# Mutational analysis of a nanobody designed against ENPP4

Target, human ENPP4 (UniProt Q9Y6X5): LPPKLLLVSFDGFRADYLKNYEFPHLQNFIKEGVLVEHVKNVFITKTFPNHYSIVTGLYEESHGIVANSMYDAVTKKHFSDSNDKDPFWWNEAVPIWVTNQLQENRSSAAAMWPGTDVPIHDTISSYFMNYNSSVSFEERLNNITMWLNNSNPPVTFATLYWEEPDASGHKYGPEDKENMSRVLKKIDDLIGDLVQRLKMLGLWENLNVIITSDHGMTQCSQDRLINLDSCIDHSYYTLIDLSPVAAILPKINRTEVYNKLKNCSPHMNVYLKEDIPNRFYYQHNDRIQPIILVADEGWTIVLNESSQKLGDHGYDNSLPSMHPFLAAHGPAFHKGYKHSTINIVDIYPMMCHILGLKPHPNNGTFGHTKCLLVDQWCI

Starting nanobody, numbered sequentially along the chain: EVQLVESGGGVVQPGRSLRLSCAASGFTFDDYAMHWVRQAPGKGLEWIGNIYESGSKFYNPSLKSLVTISRDDSTNTLYLQMNSLRAEDTAIYYCARGEHVWLRSGEYQTKFDYWGKGTLVTVSS

Computed backbone of the complex, before any changes:
């Protein structure tokens, strides 16, 4: 039997939610499988970049999805949540579902994972759903399980994406225990439904399942706003992305724009592109703008005085609040094993190993994840 | 069916206070964020503020010192308290239910899916 893998993401699932809330279904999943308590994600700690990093093993500068909002000055193209379909943006890397379905007698399936409804290198996931946030988790799961169970050639790699707890984290903030408890209970119920469905269909014993996320969430406040309009006139720059990492394309001399911004707030770091800290691995791509602004944790960069976010992400990837977790279960994984930390780029070579795929050049280190796998010796 | 009915408008002297109410029915009120919006004569819609089901409140910064939004989930009622009213506060005041669509980008779009008929407030000496 070919190895099979289902990769599931619950957007914005902060690692320490596992310690601070009750997850009977997820805890049963972990108890019979493995847990990585912290996944160090890539900077910027945003949805599109980190989902693509999981499936390519690359830092953002290398895979080209460098933010949720991007601009290419040569082609005049814009990328956004509502304008993400141009293969131009995605073609700087080869995601695992493309590599997988190009193997003889294999297919890939996708329920809403970012990029899976785009032809990348002229190849689109064999089975996919066009992104639509109104489609229920149950319908996404129904499609994925149908494809895993009834496809020829067989689906050996599948992805499933869900918008929570990210949406609720933005709305309430991670410190709102009452509302986040309600939201996280719903997510645990969905995980229970997932596991029950896989068992009922006879998939559970031979399917490897990874449940992970792209980033965490930190508390924001209307008391922690950085108003760019108070520091610099709009006419001096084009705003490509706003918060918490602003992407600034100068319309005048770059140094003059930098000087107007550098003292704007003690709660924001202003970087010329060449001065971005090396540890971010966020410099060597033309889509990264000449000036970026990086707000301190919990601070929001705004153009006006109102922001309705009580939680946000995108901050420095060294912050524990930005880190998700990873849990996994299946024939490739140990039972009852906990691991403290991996890098999000390490997930790709591990998945390639499980599927028997040759990984493309990437930034992951297989050795970081080998202790999770039954076919590897871990000291 | 969803219904929102504003009340409490009328003619009021400058400097006085006024409390508007919005009675909600036809949905589970405590599951939704609620908004106040106004439209002055000859002008576009101006968002006043909202209150989430959690009780968190957000205001238009230009109005923040003048207004307070509250909700009573036991009576399905939304309130707008306005203080130190000025002639420029003359407007039709609407209660609205907003559906927040949170995008993968972390941004949001608020679609006002149900509106009241509005209540007229006239600030005149």
């Amino acid at each position: 039997l070919p190895p099979k893998l289902l990769l599931v993401s619950f957007d914005g699932f902060r690692a320490d939610y596992l310690k601070n809330y009750e997850f009977p279904h997820l805890q049963n999943f972990i108890k019979e499988g493995v847990l990585v308590e912290h996944v160090k994600n890539v900077f910027i700690t945003k949805t599109f970049p980190n989902h693509y990093s999981i499936v390519t093993g690359l830092y953002e500068e290398s895979h080209g999805i460098v933010a949720n909002s991007m601009y290419d000055a040569v082609t005049k193209k814009h990328f956004s949540d509502s304008n993400d379909k141009d293969p131009f943006w995605w073609n700087e890397a080869v995601p695992i579902w493309v590599t997988n379905q190009l193997q003889e007698n294999r297919s890939s399936a996708a329920a809403m994972w970012p990029g899976t409804d785009v032809p990348i290198h002229d190849t689109i996931s064999s089975y996919f759903m066009n992104y639509n946030s109104s489609v229920s988790f149950e319908e996404r799961l129904n499609n994925i399980t149908m494809w895993l169970n009834n496809s020829n050639p067989p689906v050996t790699f599948a992805t499933l994406y869900w918008e929570e707890p990210d949406a609720s984290g933005h709305k309430y903030g991670p410190e709102d225990k009452e509302n986040m408890s309600r939201v996280l209970k719903k997510i645990d119920d969905l995980i229970g439904d997932l596991v029950q469905r896989l068992k009922m269909l006879g998939l559970w014993e031979n399917l490897n399942v990874i449940i992970t996320s792209d980033h965490g969430m930190t508390q924001c406040s209307q008391d922690r706003l950085i108003n760019l309009d108070s520091c610099i006139d709009h006419s001096y720059y084009t705003l490509i992305d706003l918060s918490p990492v602003a992407a600034i394309l100068p319309k005048i001399n770059r140094t003059e724009v930098y000087n107007k911004l550098k003292n704007c707030s003690p709660h924001m770091n202003v970087y010329l592109k060449e001065d971005i800290p090396n540890r971010f691995y966020y410099q060597h791509n033309d889509r990264i703008q000449p000036i970026i602004l990086v707000a301190d944790e919990g601070w929001t960069i705004v153009l006006n005085e109102s922001s309705q976010k009580l939680g946000d992400h995108g901050y420095d990837n060294s912050l524990p609040s930005m880190h998700p977790f990873l849990a996994a279960h299946g024939p490739a994984f140990h039972k009852g094993y906990k691991h403290s930390t991996i890098n999000i780029v390490d997930i790709y070579p591990m998945m390639c190993h499980i599927l028997g795929l040759k990984p493309h050049p990437n930034n992951g280190t297989f050795g970081h994840t080998k202790c999770l796998l039954v076919d590897q010796w871990c000291i | 069916e969803v219904q929102l009915v504003e009340s409490g408008g009328g003619v009021v002297q400058p400097g006085r206070s006024l409390r508007l109410s919005c009675a909600a029915s036809g949905f589970t009120f405590d599951d939704y964020a609620m908004h106040w919006v106004r439209q002055a004569p000859g002008k576009g819609l101006e968002w006043i503020g909202n209150i989430y089901e959690s009780g968190s409140k957000f205001y238009n910064p230009s109005l923040k010192s003048l207004v307070t939004i509250s909700r009573d989930d036991s009576t399905n009622t939304l309130y707008l308290q306005m203080n130190s009213l000025r002639a420029e506060d003359t407007a039709i005041y609407y209660c609205a239910r907003g559906e927040h669509v949170w995008l993968r980008s972390g941004e949001y779009q608020t679609k006002f899916d149900y509106w009241g008929k509005g209540t007229l407030v006239t600030v005149s000496s």

All structures and binding outcomes described here were computed, not measured.

## 1. Mutant E53L/Y108H

The binder with E53L and Y108H was predicted to be a weaker hit than the starting design, which remained the incumbent. Binder Glu53 had formed a salt bridge with target Lys171 and a hydrogen bond with target Tyr172, while binder Tyr108 had rested against target Gln308. Leucine can make neither polar interaction, but the mutant could not be placed reliably, and neither mutation was tested alone.

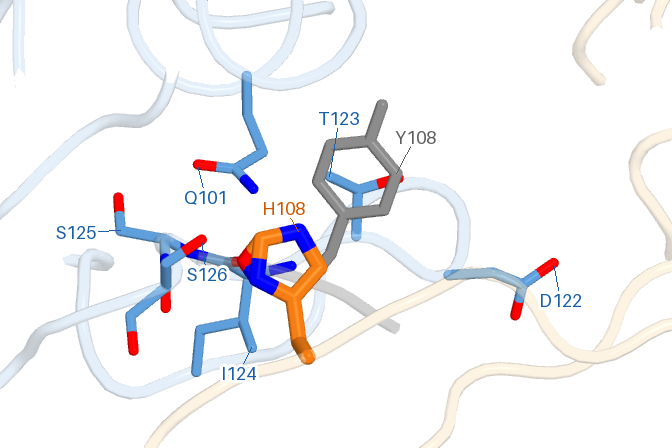
Y108H (old side chain gray, new orange), with the old binder overlaid on the new pose and target Gln101 and Asp122 to Ser126 in blue. Only one of the repeated predictions is pictured each time, with dashes for its possible hydrogen bonds; the text follows the consensus of the predictions, so the two can differ.

## 2. Mutant K57H/H100T

Applied to the incumbent, K57H and H100T strongly favored predicted binding, and both were carried forward. In the binder, position 57 gained a backbone hydrogen bond to target Gln222. Thr100 gave up histidine's marginal contact with target Gln308, whose backbone now hydrogen-bonded to binder Tyr108. A smaller residue at 100 may have let CDR3 settle differently.

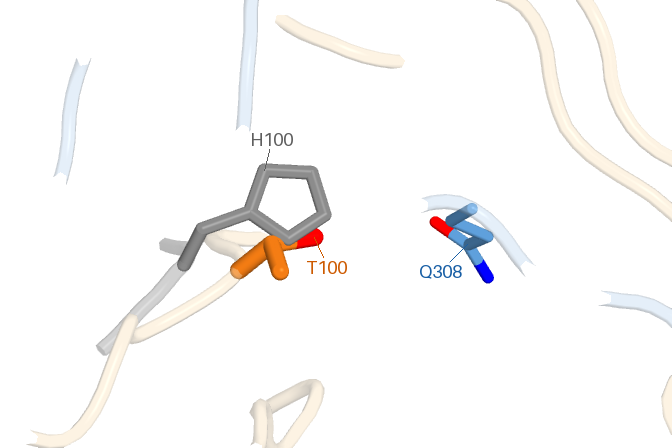
H100T with target Gln308.

## 3. Mutant H57K/T100V/T110I

In short, the prediction for H57K, T100V and T110I was slightly better, and this mutant became the incumbent. Binder Val100 grazed target Gln308, while Ile110 made no persistent contact. Binder Trp102 gained packing against target Gln308, and binder Ser105 a hydrogen bond to target Asp81. The bond from position 57 to target Gln222 disappeared, suggesting that it was dispensable.

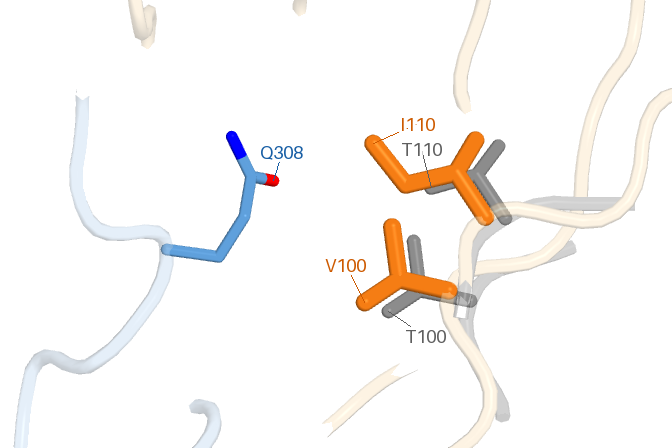
T100V and T110I with target Gln308.

## 4. Mutant V100T/V101Y/I110T

The binder with V100T, V101Y and I110T was modelled as comparable to the incumbent, which was kept. None of the new side chains engaged the target steadily, even the large tyrosine. The newly acquired contacts of binder Trp102 and Ser105 lapsed at no evident cost.

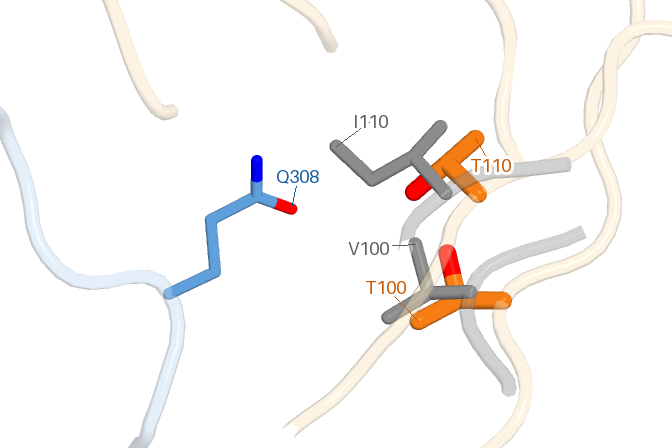
V100T and I110T with target Gln308.

## 5. Mutant K57R/V100T/I110T

Together, K57R, V100T and I110T were computed to be binding-neutral and were not adopted. Arginine preserved the charge at binder position 57 and, like lysine, found no lasting partner. The contacts lost matched those in mutant 4, consistent with their shared threonines.

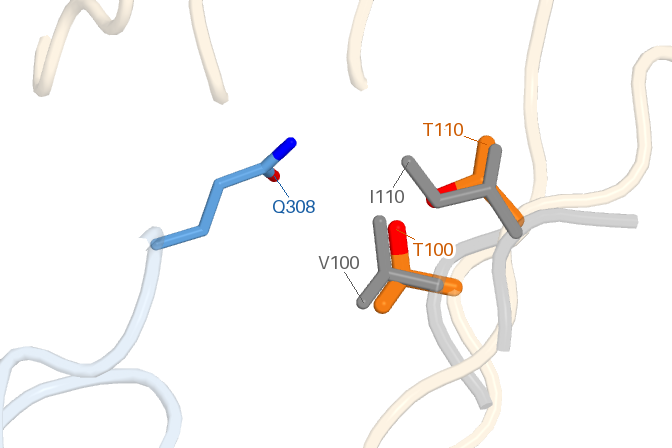
V100T and I110T shown with target Gln308.

## 6. Mutant V100T/L103K/I110T

The computed verdict on V100T, L103K and I110T was probably worse, so the incumbent stood. Binder Lys103, like the leucine before it, only brushed target Asp81 and Asp166 and formed no salt bridge. Neighboring binder Arg104 lost its hydrogen bond to the target Asp81 backbone. The lysine may have paid a desolvation cost without gaining a partner.

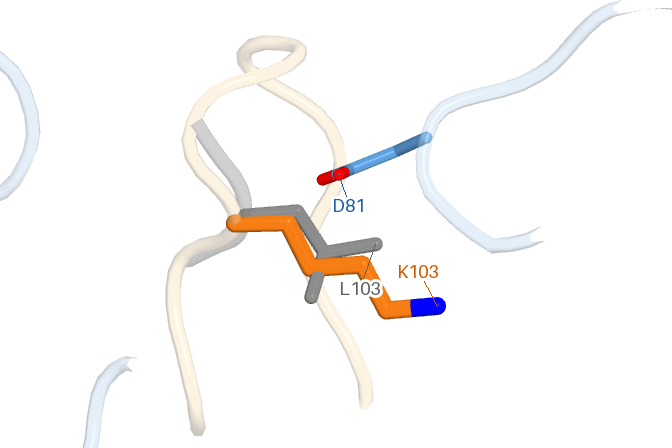
L103K with target Asp81.

## 7. Mutant V100T/I110T/K111G

The binder with V100T, I110T and K111G was predicted to be a far weaker hit and was discarded. Binder position 111 had no stable target contact before or after, yet binder Tyr52 lost its packing against target Lys171. Since both threonines had been tolerated in mutants 4 and 5, glycine was the likeliest cause, perhaps by making CDR3 too flexible.

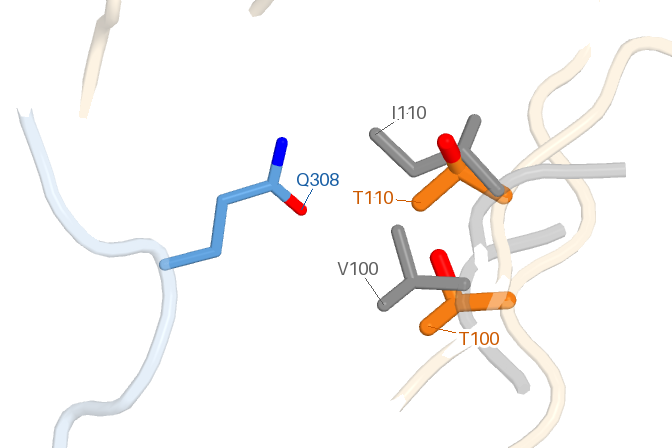
V100T and I110T alongside target Gln308.

## 8. Mutant R104V/S105K/Y108Q

Applied to the incumbent, R104V, S105K and Y108Q strongly disfavored predicted binding and were dropped. Binder Arg104 had formed salt bridges with target Asp81 and Asp84 and lain against target Phe48, Tyr131 and Tyr161. Binder Ser105 had hydrogen-bonded to target Asn68 and Asp81, and binder Tyr108 to the target Gln308 backbone. Valine lacks arginine's reach and charge, lysine is much longer than serine, and glutamine has no ring. No dependable pose emerged, and these effects could not be separated.

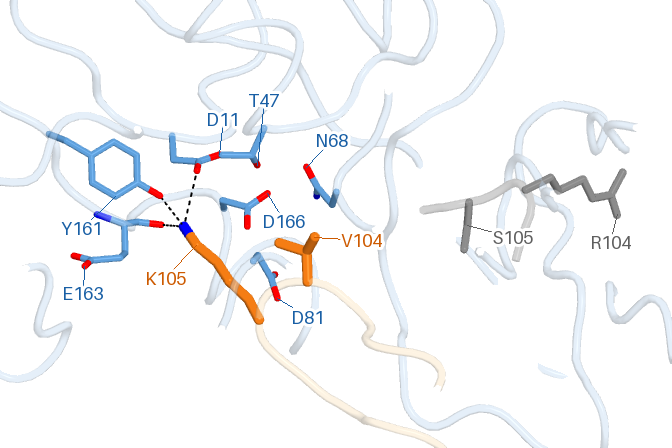
R104V and S105K, with the old binder overlaid on the new pose, and target residues including Thr47, Asn68, Asp81 and Tyr161.

## 9. Mutant D30E/K64R/R97K/V100T/K111E

In a word, the prediction for D30E, K64R, R97K, V100T and K111E was better, and all were carried into the new incumbent. Of the new binder residues, only framework Arg64 reached the target, lightly touching its Gln222. Binder Arg104 lost its packing against target Tyr161. These contacts did not explain the gain.

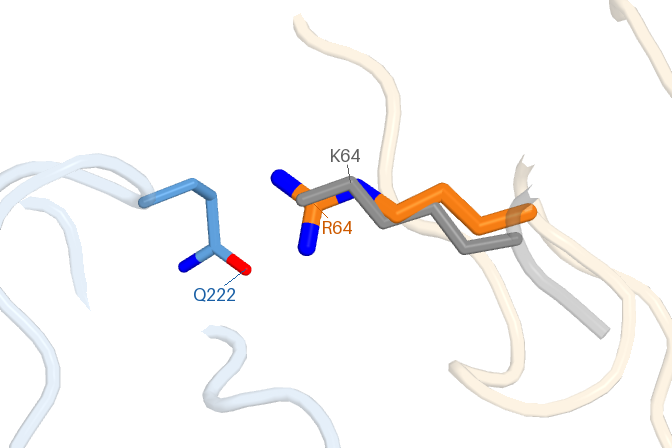
K64R with target Gln222.

## 10. Mutant E30D/S54T/E107R

The binder with E30D, S54T and E107R was a comparable hit in the prediction and did not replace the incumbent. Binder Glu107 had formed a salt bridge with target Lys309 but lay near the like charge of target Asp241. Arginine instead hydrogen-bonded to target Ser69, so lost attraction and relieved repulsion may have balanced. Binder Thr54 retained serine's packing against target Tyr172.

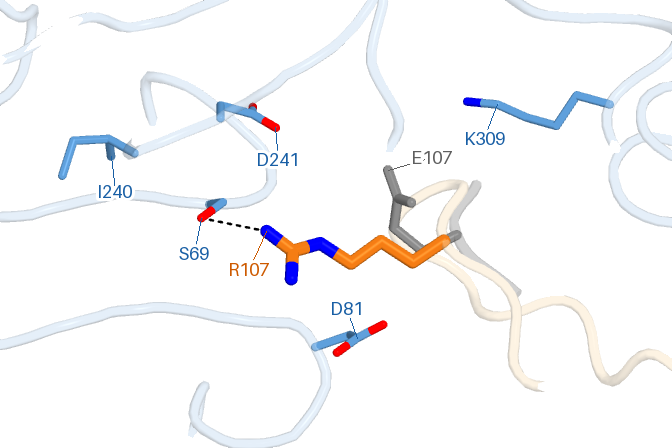
E107R with target Ser69, Asp81, Ile240, Asp241 and Lys309.

## 11. Mutant A33T/R64K/E107R

Introduced into the incumbent, A33T, R64K and E107R were neutral for modelled binding and were not retained. Binder position 107 again traded target Lys309 for Ser69. Binder Thr33 skimmed target Lys171, and binder Lys64 kept the faint contact with target Gln222, suggesting that either basic residue served there.

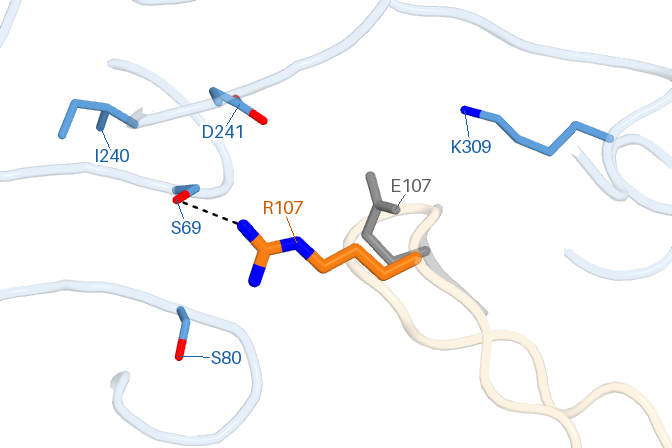
E107R with target Ser69, Ser80, Ile240, Asp241 and Lys309.

## 12. Mutant A33T

The predicted effect of A33T alone was, in a word, neutral, and the incumbent stayed. Neither alanine nor threonine at this CDR1 position held a target contact. Binder Tyr52 shifted its hydrogen bond from the side chain of target Gln308 to its backbone, apparently an even exchange.

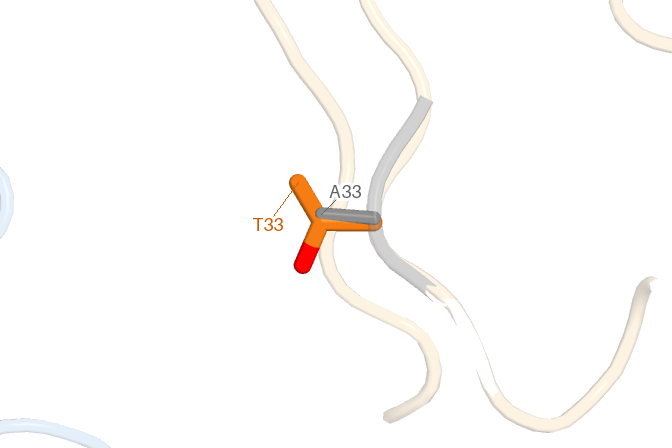
A33T, with no target residue near enough to be drawn.

## 13. Mutant S105A

The binder with S105A was predicted to be a weaker hit than the incumbent and was set aside. Binder Ser105 had hydrogen-bonded to target Asp81 through its hydroxyl, and to target Asn68 and Asp81 through its backbone. Alanine merely packed against target Phe48 and Asn68, and binder Arg104 lost its backbone bonds to target Thr47 and Asp81. The hydroxyl thus appeared to position this stretch of CDR3 for hydrogen bonding.

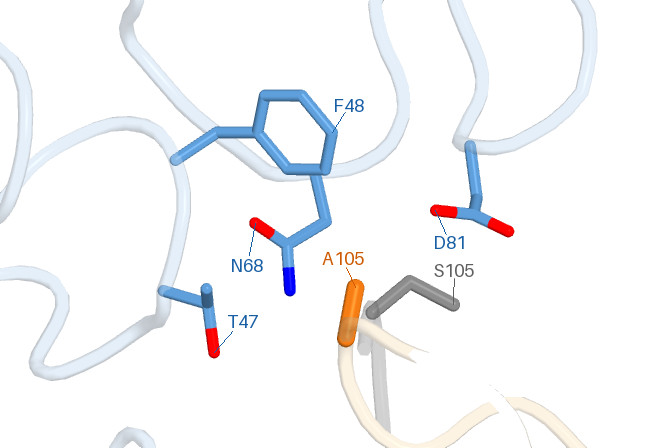
S105A with target Thr47, Phe48, Asn68 and Asp81.

## 14. Mutant A33T/S54T/R64K

Applied together, A33T, S54T and R64K left predicted binding about the same, and the incumbent was retained. Binder Thr54 still lay against target Tyr172, binder Thr33 just reached target Lys171, and binder Lys64 lost touch with target Gln222. These conservative mutations seemed to be accommodated without benefit.

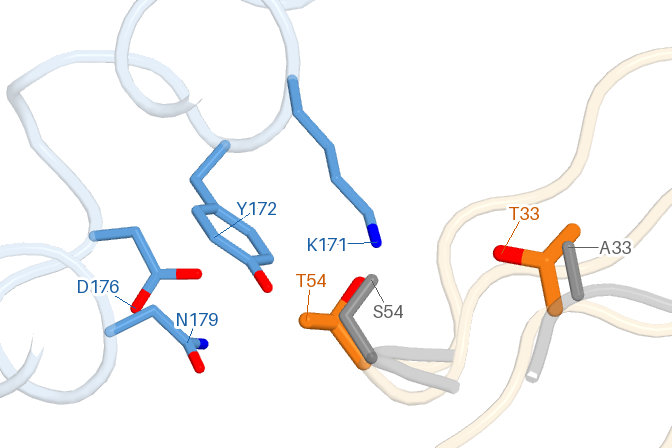
S54T and A33T with target Lys171, Tyr172, Asp176 and Asn179.

## Final design and predicted preferences

The best design overall was mutant 9: EVQLVESGGGVVQPGRSLRLSCAASGFTFEDYAMHWVRQAPGKGLEWIGNIYESGSKFYNPSLRSLVTISRDDSTNTLYLQMNSLRAEDTAIYYCAKGETVWLRSGEYQIEFDYWGKGTLVTVSS

It differed from the start by D30E, K64R, R97K, H100T, T110I and K111E. It was predicted to bind far better, and its interface was modelled with moderate confidence.

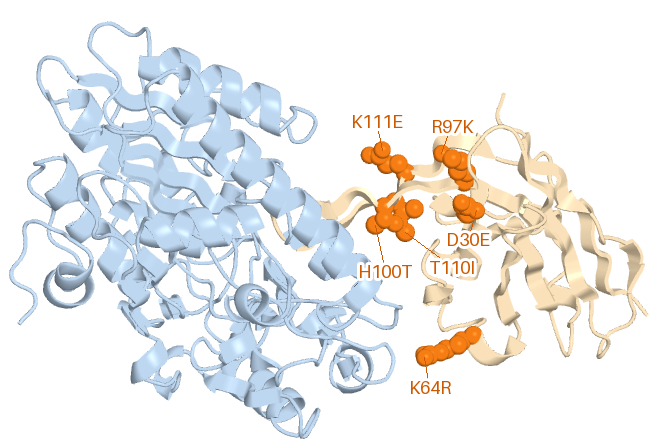
The final complex, with the target pale blue, the binder pale orange and side chains that differ from the start as orange spheres.

The predictions favored a binder with a long cationic side chain at 104, pairing with target Asp81 and Asp84, followed by a small hydroxyl-bearing residue at 105. Only the latter preference was isolated by a single mutation. Binder aromatics Tyr52, Phe58, Trp102 and Tyr108 supplied packing around target Lys171 and Gln308. Binder Asn50 hydrogen-bonded to target Gln308, and acidic binder Glu53 complemented target Lys171.

The gains came with mutations outside this core. Every improved binder had threonine or valine in place of His100, while positions 33, 54, 57, 64 and 107 tolerated the alternatives tried. The predictions argued against alanine at 105 and against the combinations that replaced Glu53, Arg104 or Tyr108. By inference, they also disfavored glycine at 111 and, less certainly, lysine at 103.